Client: The target is the PucR C-terminal helix-turn-helix domain-containing protein from Blautia.

Target sequence: MHGRLYGSHEKFCGRKQRSGDLCSGPRHDTAGYGRHTCAVSYTIELIRNHAHVTISHPALSVLDRYDCRNHTELKKTLKEYLNCERNYVKTAARLYIHRNSLLYRLKRIEELTGIDLDNEEIRLHLMLSYLLEE

Starting binder: PKYKSLKELLKAKIEEAEEKGSEAKKAKLDILPLIDALFSGKGPPEEIGELSEEDLELIKKIREIFEEKDVESMEEFEEFMEEFIEKLKELLQ

Consultant: The structures and binding effects discussed here may be plausible, but all are computed, not measured.

Client: What does F66Q/F77K do to the binder?

Consultant: Predicted affinity falls sharply. In the parent sequence, binder Phe66 rests against target Asn100 and Ser101, and binder Phe77 against target Leu103 and Tyr104. With both rings replaced by polar side chains, no reliable binding arrangement emerges. Lost nonpolar packing is a likely cause, though the two effects can't be separated.

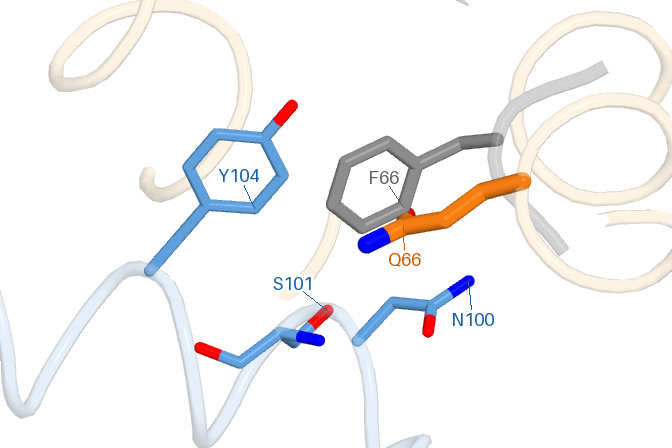
F66Q near target Asn100, Ser101 and Tyr104, with the old side chain gray, the new one orange and target residues blue. Throughout, dashed lines are the polar contacts of just the one model drawn; only those that persist from model to model count as bonds in the text.

Client: And L32V/F66S?

Consultant: This is a far poorer predicted binder, again with no dependable placement on the target. It shortens both binder Leu32, which lies against target Tyr104, and binder Phe66. Serine probably can't fill the ring's space, but valine may contribute too.

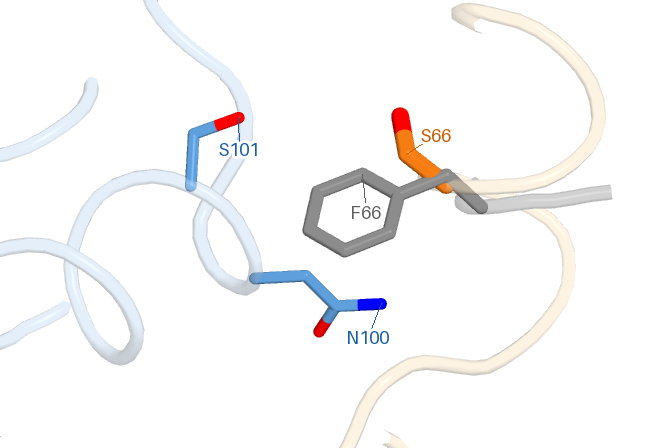
F66S beside target Asn100 and Ser101.

Client: What about G43P/E68S?

Consultant: Predicted affinity rises, and this becomes the parent sequence. Neither position holds a lasting target contact, before or after. Elsewhere, binder Val71 shifts its backbone hydrogen bond from target Asn100 to Arg99, binder Phe77 replaces it in packing against Asn100, and binder Glu72 loses its salt bridge to Arg99. Proline may stiffen its loop, but the contacts offer no clear explanation.

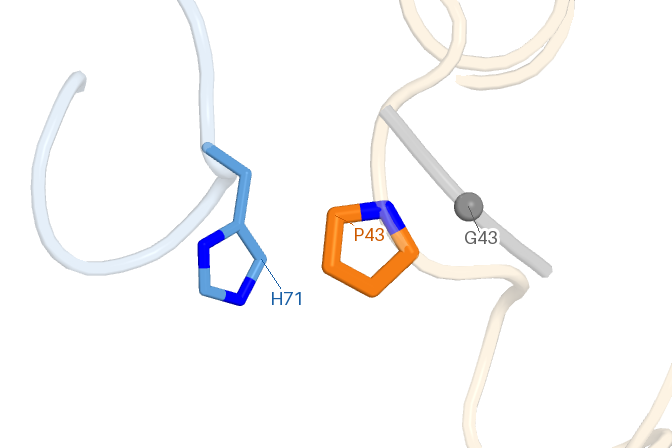
G43P with target His71.

Client: How does S40N/E72D fare?

Consultant: Predicted affinity is essentially unchanged, so the parent sequence stays. Binder Asp72 forms a salt bridge with target Arg99, which glutamate only grazes, while binder Asn40, like serine, just brushes the target. An exposed ion pair may gain little because water already solvates both charges.

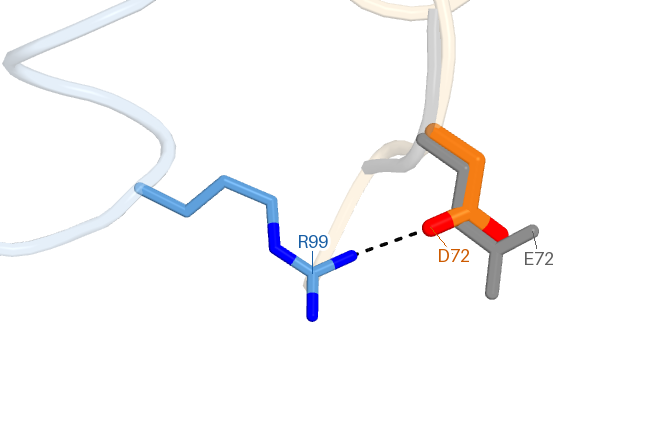
E72D beside target Arg99.

Client: What happens with L29F/F66Y/F77Y/F80M?

Consultant: It is expected to reduce affinity greatly. The contacts don't show why: binder Phe29, Tyr66 and Tyr77 keep their predecessors' partners, Tyr66 adds a hydrogen bond to the backbone of target Asn100, and binder Met80 settles against that residue. Perhaps burying the new hydroxyls costs more than it returns.

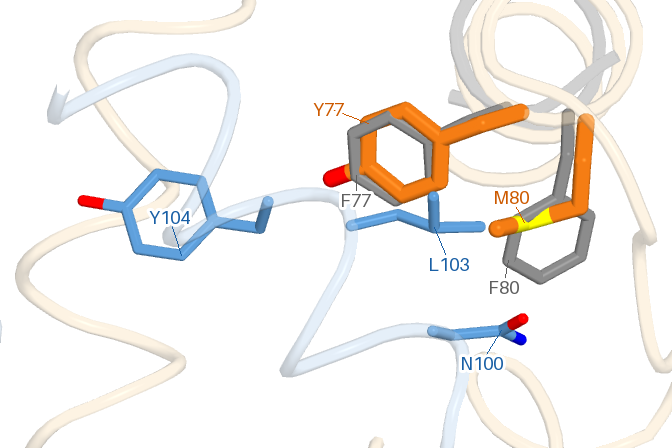
F77Y/F80M with target Asn100, Leu103 and Tyr104.

Client: And the mutant L32W/E67N?

Consultant: It is predicted to be harmful. Binder Trp32 still meets target Tyr104, and binder Asn67 still meets target His98. However, binder Pro33 and Asp36 lose their packing against Tyr104, and binder Val71 leaves target Leu103. The bulky tryptophan may push its neighbours away, although asparagine could share the blame.

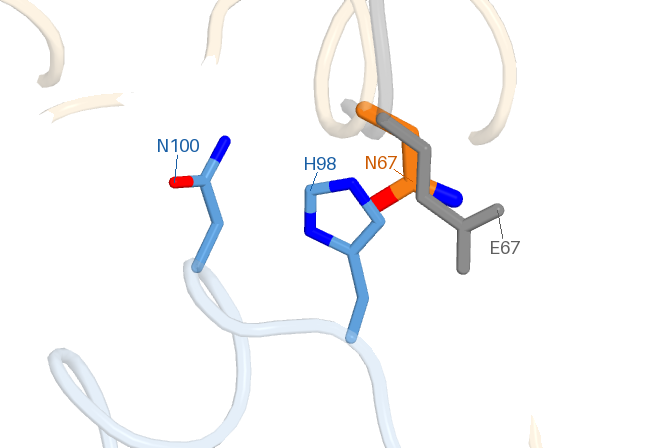
E67N near target His98 and Asn100.

Client: What comes of R63Y/F66L/E67L/E78D?

Consultant: Predicted affinity falls steeply, and the complex can't be modelled with confidence. In the parent sequence, binder Arg63 has no regular partner, but Phe66 covers target Asn100 and Ser101, Glu67 touches target His98, and Glu78 pairs with target Lys107. Leucine may be a poor substitute for the flat ring, though any of these edits could matter.

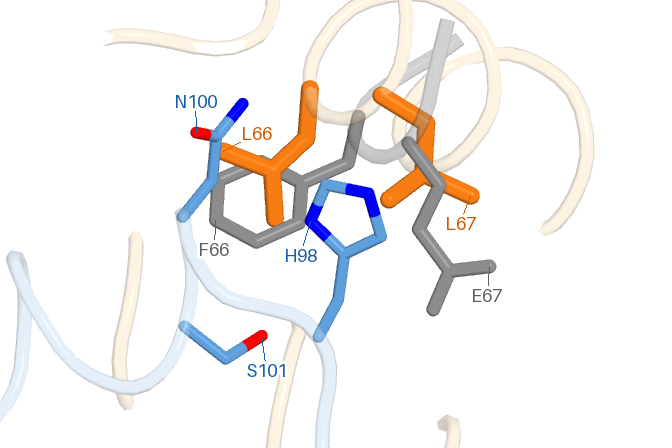
F66L/E67L with target His98, Asn100 and Ser101.

Client: What about P33G/R63K?

Consultant: This is a much better predicted binder and becomes the parent sequence. Binder Gly33 only skims target Tyr104, where proline packs, and position 63 still has no stable contact. Binder Leu29 gains packing against target Tyr104 and Arg108, plus a backbone hydrogen bond to Arg108, while binder Phe77 loses target Asn100. Removing proline may let the second helix seat better, but that edit isn't tested alone.

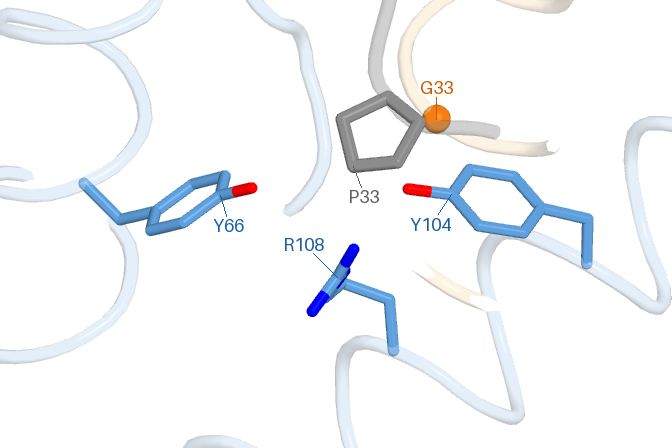
P33G with target Tyr66, Tyr104 and Arg108.

Client: How about F39M/K42E/K69T/F80I?

Consultant: That combination is predicted to be very harmful. Binder Lys42 lies against target His71, whereas Glu42 brings a negative charge near target Glu73. Binder Ile80 also loses the contact phenylalanine now makes with target Asn100. Repulsion and lost packing are plausible causes, since contacts at binder positions 39 and 69 are unchanged.

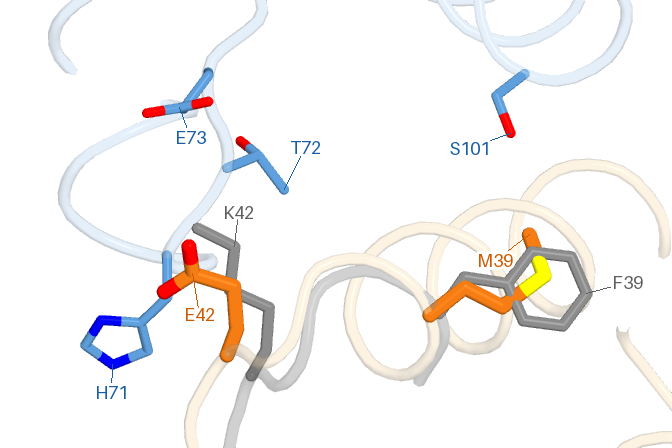
K42E/F39M with target His71, Thr72, Glu73 and Ser101.

Client: What does K69P/E78K do?

Consultant: It is predicted to be harmless, but isn't carried forward. Binder position 69 bonds to target Asn100 through its backbone, and proline preserves that. Binder Lys78 gives up the salt bridge to target Lys107, while binder Glu67 gains a backbone hydrogen bond to target His98. Either that bridge matters little or its loss is offset.

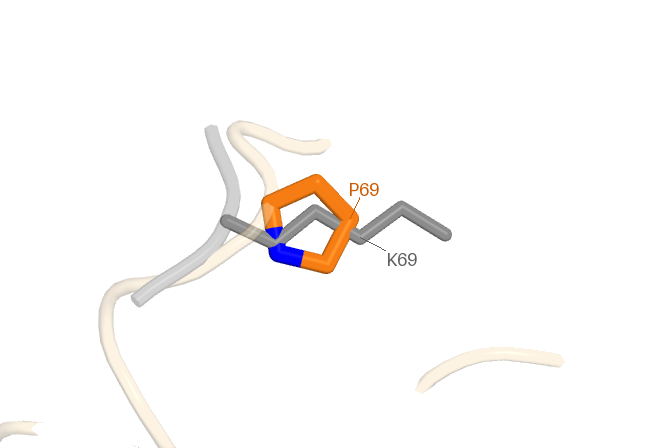
K69P, with no target residue near enough to draw.

Client: And K26L/E72K?

Consultant: Predicted affinity holds level, and the parent sequence stays. Binder Leu26 replaces a salt bridge to target Glu111 with packing against it. Binder position 72 only grazes target Tyr88 and Arg99 with either charge, which may explain why reversal is tolerated.

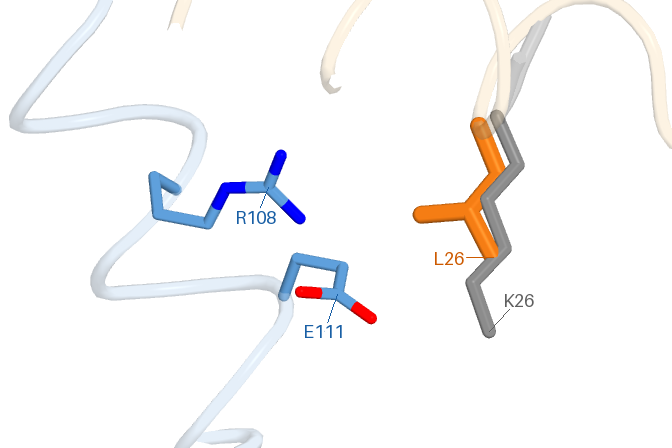
K26L near target Arg108 and Glu111.

Client: How does L32M/E72R compare?

Consultant: It is about as good a predicted binder, so neither edit is kept. Binder Met32, flexible and nonpolar, takes over leucine's contact with target Tyr104, and binder Arg72 remains peripheral. A new hydrogen bond from binder Asp36 to target Ser101 brings no evident net benefit.

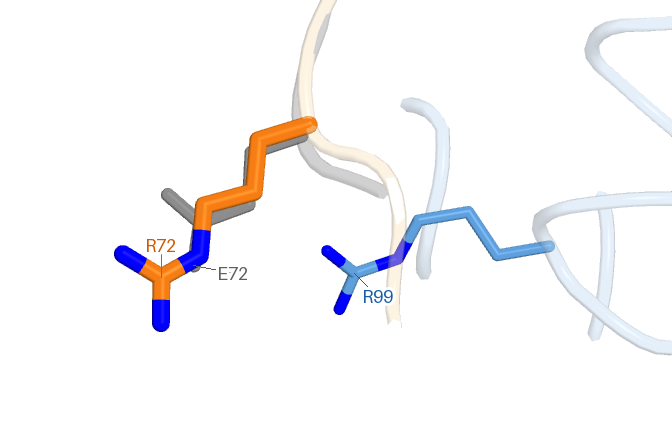
E72R beside target Arg99.

Client: What about F66Y/E67N/M74Q/F77L?

Consultant: This mutant is expected to reduce affinity. Yet binder Tyr66 adds hydrogen bonds to the backbone of target Asn100 and Ser101, and binder Gln74 trades packing against target Lys107 for a bond to the backbone of target Leu103. Binder Asn67 and Leu77 keep the old contacts, with Leu77 also reaching Lys107. The added polar bonds may not repay the loss of nonpolar surface.

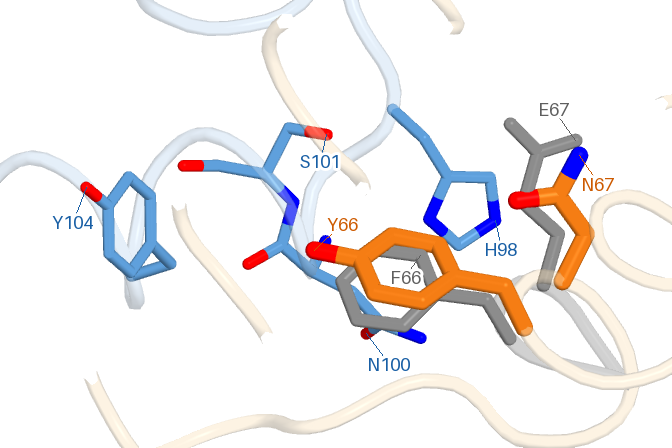
F66Y/E67N with target His98, Asn100, Ser101 and Tyr104.

Client: And L29E/E67Q?

Consultant: Predicted affinity falls. Binder Leu29 nestles among target Tyr104, Lys107, Arg108 and Glu111. Glutamate packs only against Lys107, gaining a salt bridge there but sitting near the like charge of Glu111, and binder Asp30 loses its bridge to Arg108. Binder Gln67 still touches target His98, so position 29 seems the likelier cause.

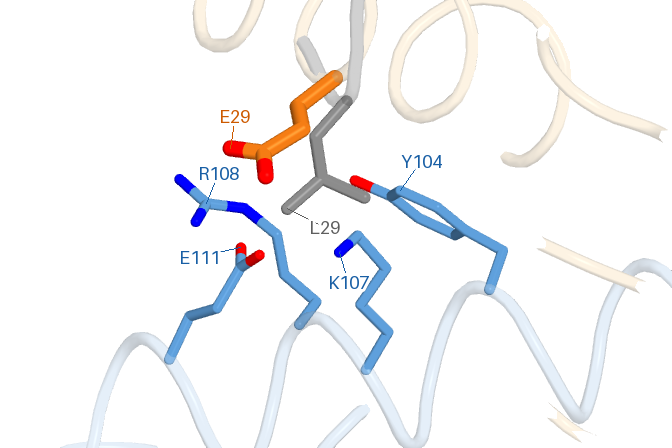
L29E among target Tyr104, Lys107, Arg108 and Glu111.

Client: What happens with I35L/A37V/I48L/E72D?

Consultant: It is expected to enhance affinity and becomes the parent sequence. Binder Asp72 forms a salt bridge with target Arg99, and binder Val37 newly brushes target Asn70, His71 and Thr72. Binder Leu35 and Leu48 have no consistent target contact and may adjust internal packing. The same bridge gives no net gain in S40N/E72D, so it can't simply take the credit.

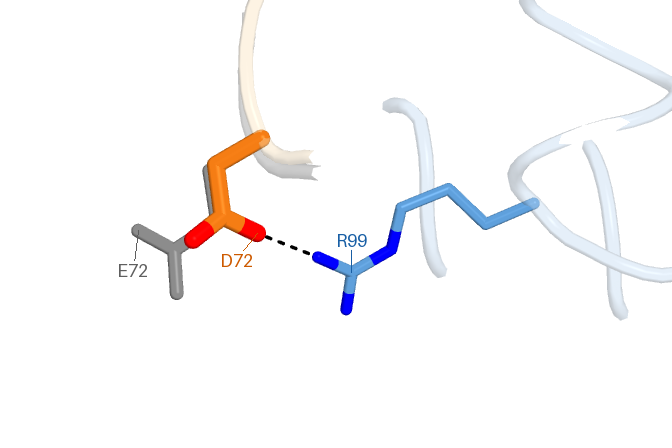
E72D with target Arg99.

Client: What about L29M/L32V?

Consultant: Predicted affinity hardly moves, and the parent sequence stays. Binder Met29 keeps leucine's contacts except target Glu111, binder Val32 still meets target Tyr104, and binder Glu78 adds packing against target Lys107. Valine's tolerance here suggests that serine is the main problem in L32V/F66S, though the backgrounds differ.

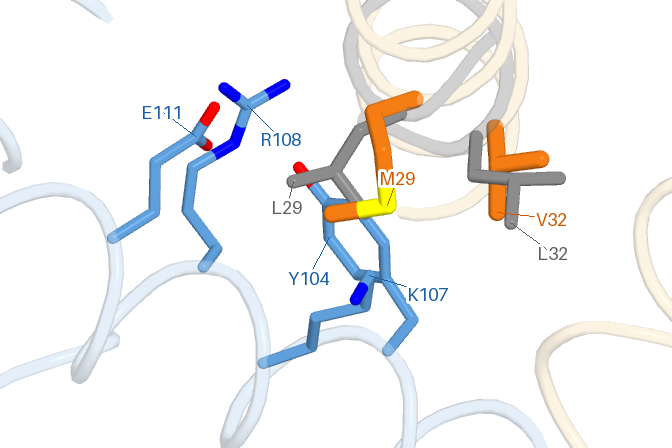
L29M/L32V with target Tyr104, Lys107, Arg108 and Glu111.

Client: And L29I/P43Q/F66G/F80P?

Consultant: This is a far poorer predicted binder, with no trustworthy bound arrangement. It removes binder Phe66 and Phe80, both of which lie against target Asn100, and puts glycine and proline into helices, which they tend to destabilize. Reshaping binder Leu29 or replacing the loop's Pro43 could also contribute.

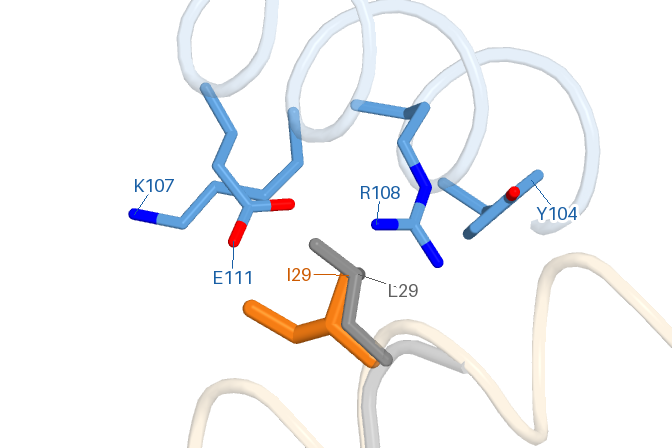
L29I, overlaid on the parent sequence's pose, with target Tyr104, Lys107, Arg108 and Glu111.

Client: Which design is best overall?

Consultant: The one carrying P33G/I35L/A37V/G43P/I48L/R63K/E68S/E72D. It is a far better predicted binder than the starting design, and its interface is modelled with confidence.

Its sequence: PKYKSLKELLKAKIEEAEEKGSEAKKAKLDILGLLDVLFSGKPPPEELGELSEEDLELIKKIKEIFESKDVDSMEEFEEFMEEFIEKLKELLQ

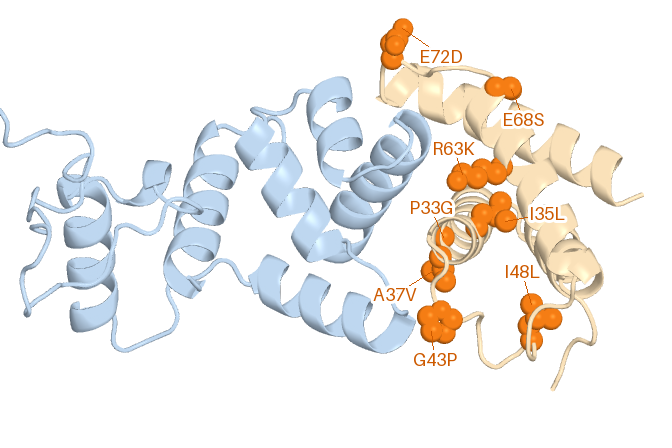
The whole final complex, with the target pale blue, the binder pale orange and side chains that differ from the start as orange spheres.

Client: So what does this target want from a binder?

Consultant: The predictions favor nonpolar packing along the target helix from Arg99 to Glu111. That means phenylalanine at binder position 66 against target Asn100 and Ser101, at 77 against target Leu103 and Tyr104, and at 80 against Asn100. Every mutant replacing one of these rings has lower predicted affinity, though each carries other edits too. Binder positions 29 and 32 suit medium-sized nonpolar side chains beside target Tyr104: leucine or methionine, with valine also tolerated at 32.

Around that core, the best design pairs binder Asp30, Asp36, Asp72 and Glu78 with target Arg108, Arg105, Arg99 and Lys107, respectively, although the charges at 72 and 78 look negotiable. The binder's loop backbone at 69 and 71 bonds to target Asn100, while binder Glu67 and Asp70 engage target His98. The predicted gains come from combinations that leave the rings and both leucines intact, most strongly the one removing proline from the second helix.

The predictions argue against small or polar replacements for the rings, a very bulky residue at binder position 32, and acids at 29 or 42, near target Glu111 and Glu73. They also discourage trading close nonpolar packing for an extra hydrogen bond or salt bridge.